The target is the bacterial ribosomal silencing factor RsfS: MTTEQKRQMILNAAEDAKAERINALDLHGKTLIADYFIVCSGNSDVHIRSIADKIQDALRDQGERALRVEGYREATWVLLDYGDVVVHIMREEARQHYGLEAFWQNAPLIESLREHTSDEPRKRAGSETGRD

The starting antibody Fv, with its heavy (HC) and light (LC) chains each numbered sequentially: VH: QVQLVQSGAEVKKPGASVKVSCKASGYTFTDYAIHWVRQAPGQGLEWMGYISPYDGDAKYAQNFQDRVTMTRDTSISTAYMELSRLRSDDTAVYYCARNLGDWAPARVIGYWGQGTTVTVSS VL: DIVMSQSPSSLSASVGDRVTITCKSSQSLFYSGLGLYMLAWYQQKPGKSPKLLIYWASIRASGVPDRFSGSGSGTDFTLTISSLQPEDFATYYCQQGLSGYTFGQGTKLEIK

Every structure and binding effect here is predicted by a model rather than measured.

HC Ala104→Gln + HC Ala106→Leu + LC Tyr31→Arg ranks far worse than the starting design. LC Tyr31 originally lies against target Glu70 and hydrogen-bonds to it, HC Ala106 sits against target Tyr98, and HC Ala104 has no consistent partner. Arginine might seem a natural match for glutamate, but it gives up the flat ring, and both alanine sites gain bulk too. No reliable complex emerges to separate these effects, so the start remains the current lead.

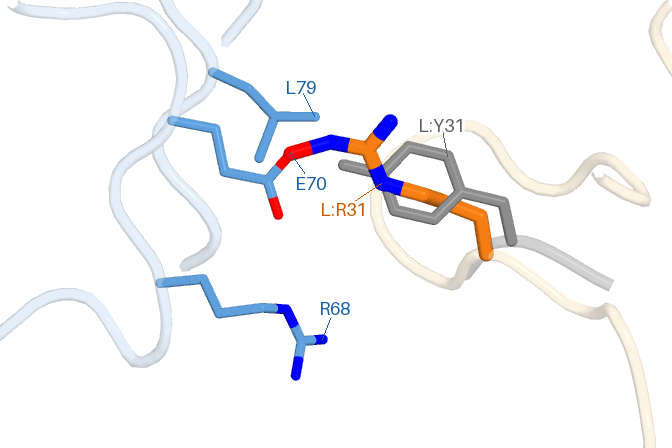
LC Tyr31→Arg near target Arg68, Glu70 and Leu79, with the old side chain gray, the new one orange and target residues blue. Dashes in these pictures mark polar contacts in a single prediction; the discussion ignores those that don't recur across predictions.

HC Pro105→Phe + LC Tyr55→Met + LC Trp56→Ala is a large predicted loss. In the current lead, HC Pro105 rests on target Trp77, LC Tyr55 on target Tyr98, and LC Trp56 on both. The candidate cannot be placed with confidence, plausibly because it strips two rings from this aromatic cluster and removes the proline's restraint on CDR-H3.

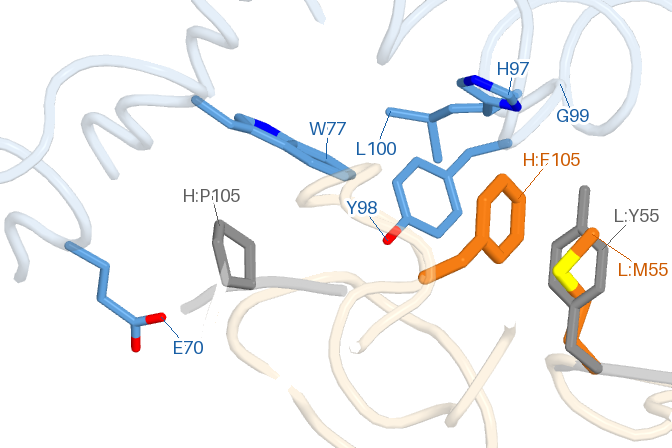
HC Pro105→Phe + LC Tyr55→Met, overlaid on the earlier pose near target Trp77, His97 and Tyr98.

HC Asp102→Arg + HC Ala104→Asn is predicted to be strongly deleterious. HC Asp102 starts out against target Thr76, so this candidate reverses a charge and lengthens a side chain right at the interface, while enlarging the nearby alanine. Crowding is a reasonable guess, although the new binding geometry is uncertain.

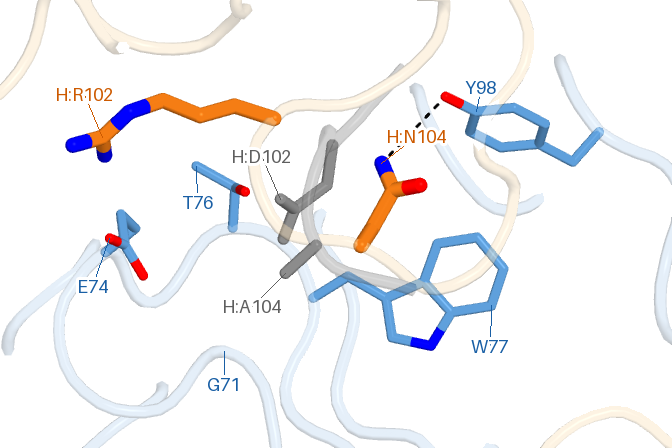
HC Asp102→Arg + HC Ala104→Asn beside target Glu74, Thr76 and Trp77.

With HC Asp55→Glu + LC Ser32→Gly + LC Leu34→Asp, the modelled interface deteriorates sharply. Beforehand, HC Asp55 forms a salt bridge with target Arg73, and LC Ser32 hydrogen-bonds to target Arg68. LC Leu34 nestles against target Trp77 and Leu100, with a backbone hydrogen bond to target Trp104. Putting a carboxylate in that greasy spot looks costliest, but there is no trustworthy pose to confirm it.

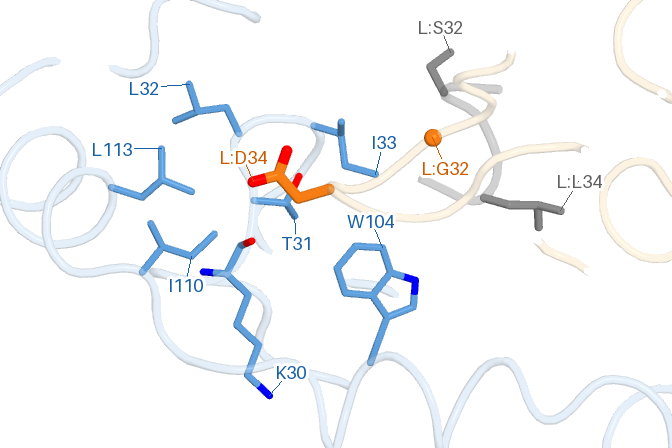
LC Leu34→Asp + LC Ser32→Gly, overlaid on the earlier pose near target Leu32, Ile33 and Trp104.

HC Asp55→Lys + HC Pro105→Leu + LC Ser32→Gln ranks much lower than the current lead, and its placement is unresolved. Lysine would face target Arg73 with a like charge, leucine would loosen the loop over target Trp77, and glutamine may be too long to copy serine's bond to target Arg68. Any of these could contribute.

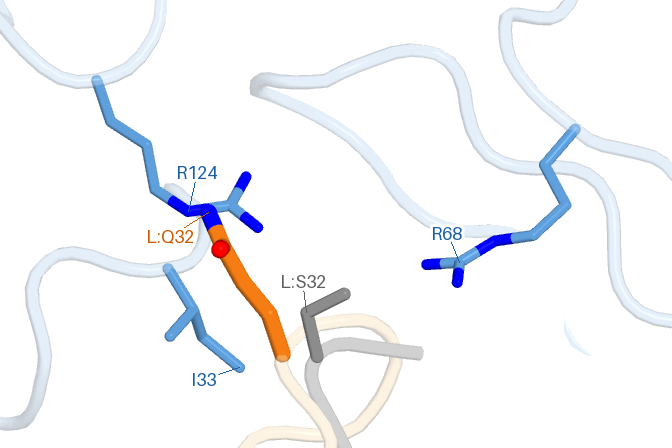
LC Ser32→Gln, overlaid on the earlier pose near target Ile33, Arg68 and Arg124.

HC Asp55→Asn + LC Gly33→Tyr ranks worse. Asparagine keeps aspartate's shape but lacks the charge for a salt bridge to target Arg73. LC Gly33 only grazes target Phe37, Arg68, Leu79, Val86 and His88, which could mean either a cavity to fill or a close approach with little room. The model finds no convincing arrangement with tyrosine there.

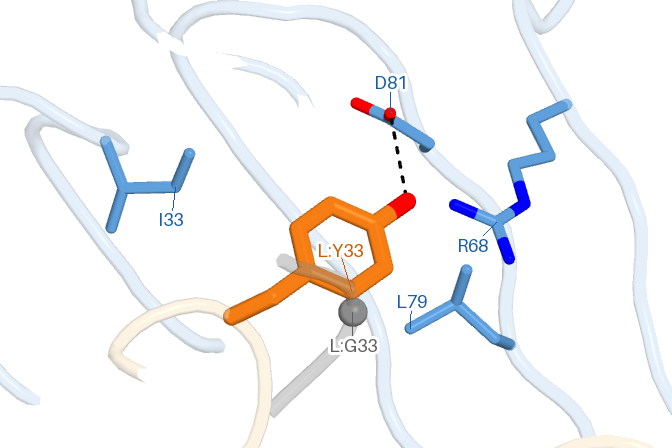
LC Gly33→Tyr among target Ile33, Arg68, Leu79 and Asp81.

HC Ala106→Ile + LC Gly35→Thr brings a large predicted loss. The alanine touches target Tyr98, while the glycine skims target Ile33, Phe37 and Trp104. Both replacements branch close to the backbone, which may crowd these surfaces or distort the loops, though the resulting complex is too uncertain to tell.

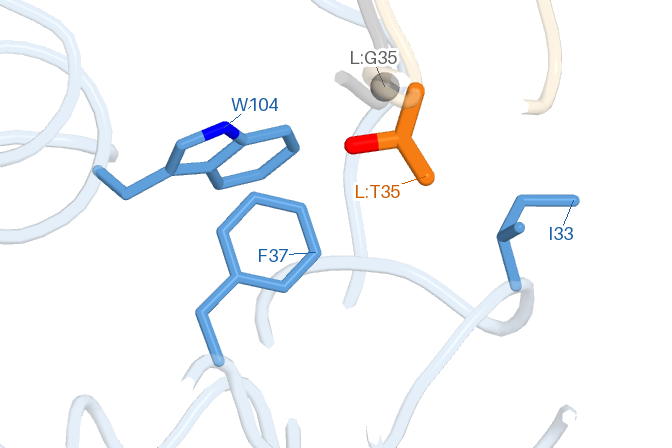
LC Gly35→Thr beside target Ile33, Phe37 and Trp104.

HC Leu100→Ile + HC Asp102→Ser ranks better. HC Ile100 keeps leucine's contact with target Tyr98 and also reaches His97, while HC Ser102 lies against target Trp77 instead of Thr76. Nearby, HC Trp103 gains a hydrogen bond to target Glu74, and HC Pro105 meets target Leu79. A small, neutral serine may let CDR-H3 settle more closely, although neither substitution is tested alone. Both carry forward in the new current lead.

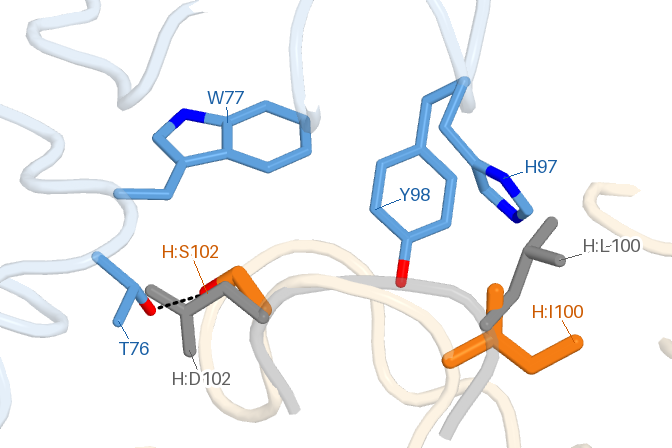
HC Asp102→Ser + HC Leu100→Ile with target Thr76, Trp77, His97 and Tyr98.

HC Asp31→Arg + HC Ser102→Asp + HC Ile109→Met ranks far lower than that lead, with no dependable binding mode. HC Asp31 normally touches target Thr76 and pairs with target Arg91, so arginine probably turns attraction into repulsion. The candidate also puts a charge back where serine meets target Trp77. HC Ile109 has no stable target contact, leaving its role unexplained.

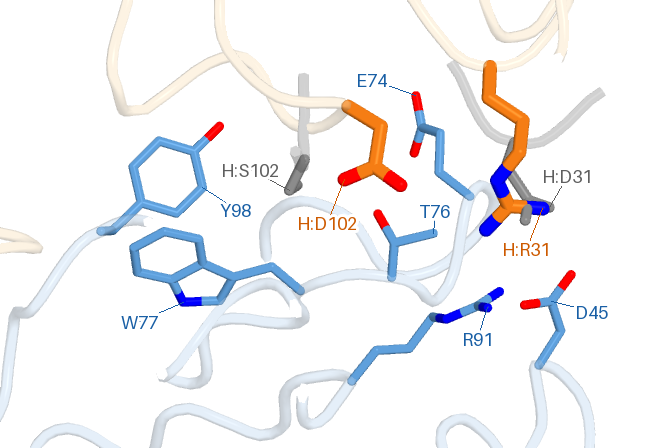
HC Ser102→Asp + HC Asp31→Arg near target Thr76, Trp77 and Arg91.

HC Tyr50→Lys + LC Ser32→Tyr + LC Leu34→Phe is predicted to be highly deleterious. In the current lead, HC Tyr50 lies against the target's terminal Asp132 and hydrogen-bonds to its backbone. The LC substitutions place rings where serine bonds to target Arg68 and leucine fits against target Trp77 and Leu100. Shape may matter as much as hydrophobicity here, but the new contacts cannot be read reliably.

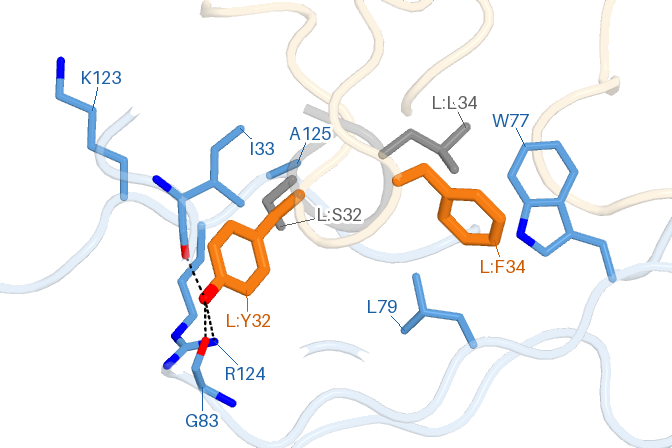
LC Ser32→Tyr + LC Leu34→Phe near target Ile33, Trp77 and Leu79.

With HC Ile100→Leu + HC Gly101→Tyr + LC Ala61→Glu, the modelled interface improves greatly. HC Gly101 offers only a backbone hydrogen bond to target Tyr98, whereas tyrosine spreads over Glu93, Ala94 and His97 on a target helix. The restored HC Leu100 touches target His97 and now supplies a backbone bond to Tyr98. LC Glu61 hydrogen-bonds to target His97, where alanine had no lasting contact.

The added helix coverage apparently outweighs two losses: LC Tyr55's bond to the backbone of target Tyr98, and LC Trp56's contact with target Leu100. The credit belongs to the combination, which becomes the current lead.

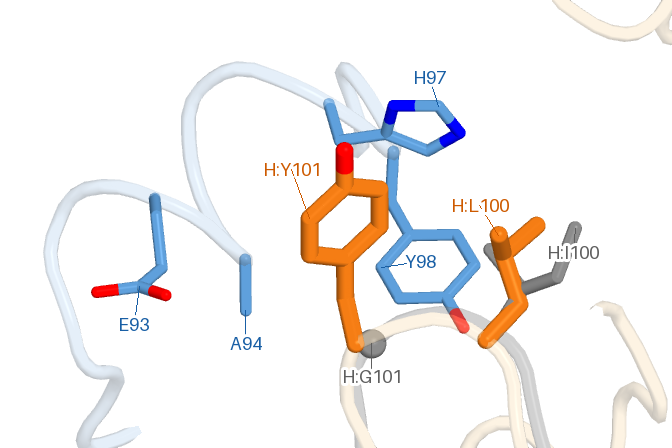
HC Gly101→Tyr + HC Ile100→Leu with target Glu93, Ala94, His97 and Tyr98.

LC Leu34→Gln + LC Tyr37→Arg ranks far worse and yields no well-defined complex. Glutamine is close to leucine in size, but brings a polar amide to the hydrophobic patch at target Trp77 and Leu100. LC Tyr37 has no regular target partner, so any effect there may come through loop shape or added charge.

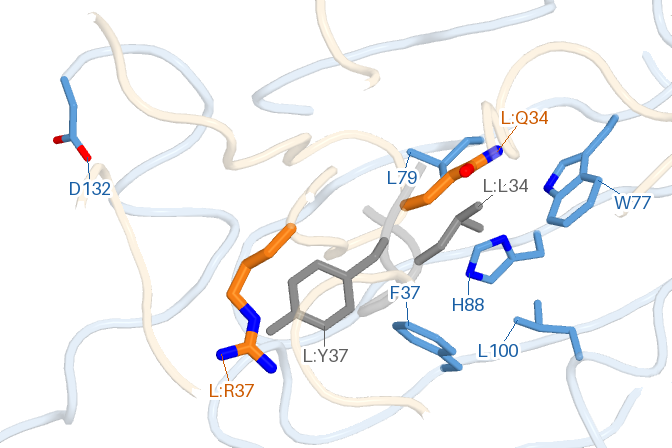
LC Leu34→Gln + LC Tyr37→Arg near target Phe37, Trp77, Leu79 and Leu100.

For HC Ser102→Arg + LC Tyr55→Trp, the predicted loss is large. Serine sits against target Trp77 and the framework tyrosine against target Tyr98, and both sites must now take something bigger. The model cannot settle on a pose, as with the earlier arginine at HC position 102. That suggests limited room, though arginine never appears there on its own.

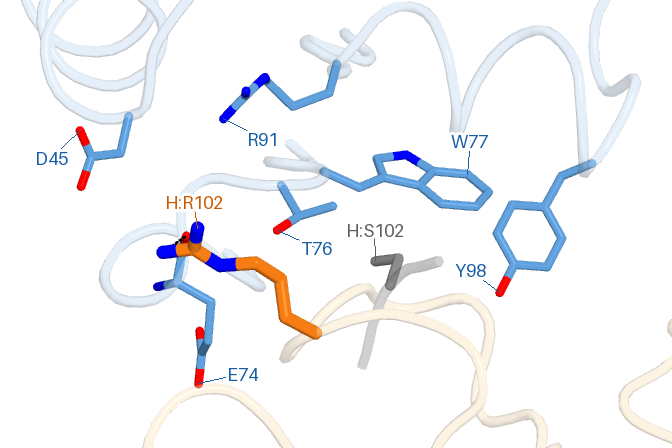
HC Ser102→Arg near target Glu74, Thr76, Trp77 and Tyr98.

HC Tyr32→Lys + HC Ala104→Thr + HC Ala106→Leu ranks much lower. Threonine presses against target Glu70, which alanine only brushed, and LC Gly33 gains a backbone hydrogen bond to target His88. However, lysine scarcely reaches tyrosine's partner, target Thr76, and HC Leu106 keeps target Tyr98 but loses Trp77. HC Asp31 also loses target Thr76 and Arg91, and HC Leu100 loses target His97, suggesting that the heavy-chain loops have shifted.

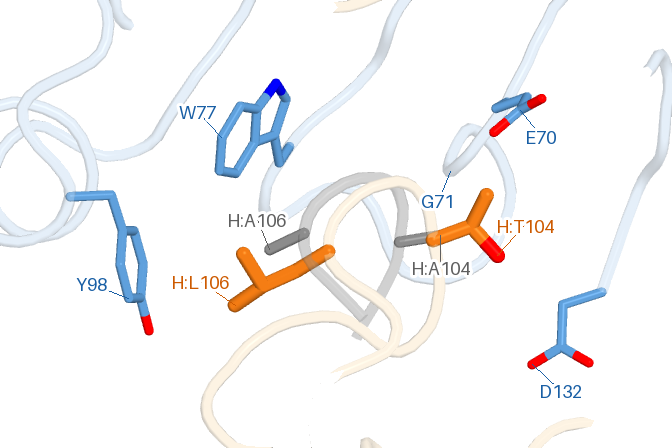
HC Ala104→Thr + HC Ala106→Leu beside target Glu70, Gly71, Trp77 and Tyr98.

HC Asp31→Ile + LC Tyr31→His + LC Gly33→Ile is predicted to be deleterious. LC Ile33 turns glycine's glancing approach into packing against target Arg68, Leu79, Asp81 and Val86, and LC Leu34 picks up target Leu79. Histidine preserves the bond to target Glu70 but drops tyrosine's contact with Arg68, while HC Ile31 keeps target Thr76 without the Arg91 salt bridge. The extra packing seemingly fails to repay those losses.

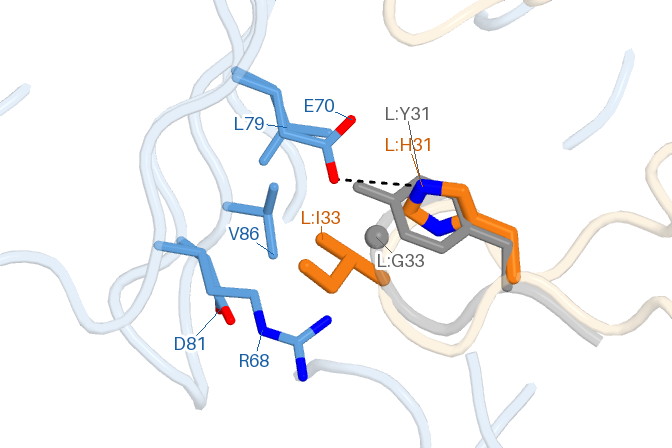
LC Gly33→Ile + LC Tyr31→His among target Arg68, Glu70, Leu79, Asp81 and Val86.

The best design overall carries HC Gly101→Tyr + HC Asp102→Ser + LC Ala61→Glu, with HC position 100 back at leucine. It ranks far better than the start, and its interface is predicted with moderate confidence.

Its sequence is: VH: QVQLVQSGAEVKKPGASVKVSCKASGYTFTDYAIHWVRQAPGQGLEWMGYISPYDGDAKYAQNFQDRVTMTRDTSISTAYMELSRLRSDDTAVYYCARNLYSWAPARVIGYWGQGTTVTVSS VL: DIVMSQSPSSLSASVGDRVTITCKSSQSLFYSGLGLYMLAWYQQKPGKSPKLLIYWASIRESGVPDRFSGSGSGTDFTLTISSLQPEDFATYYCQQGLSGYTFGQGTKLEIK

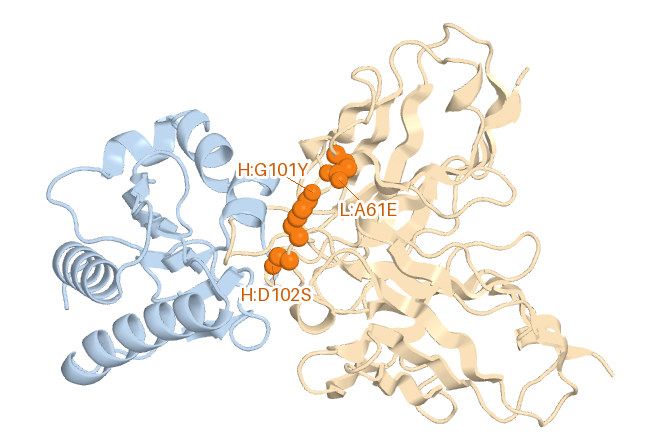
The final complex, with the target pale blue, the binder pale orange and side chains that differ from the start as orange spheres.

The predictions favor a binder that surrounds target Trp77 and Tyr98 with compact residues at HC Ser102, Pro105 and Ala106, aromatics at LC Tyr55 and Trp56, and an aliphatic LC Leu34. They also favor covering the helix around target His97 with hydrophobic HC Leu100, the ring of HC Tyr101 and a hydrogen-bonding LC Glu61. Around this core, acids suit the target's arginines: HC Asp31 for Arg91, and HC Asp55 and Asp57 for Arg73. LC Tyr31 and Ser32 supply hydrogen bonds to target Glu70 and Arg68.

Since every substitution comes in a combination, the cautions are inferences. The predictions argue against neutralizing or reversing the acids at HC 31 and 55, putting polar or aromatic residues at LC 34, and adding bulk at HC 102 and 104–106 or at the glycines at LC 33 and 35.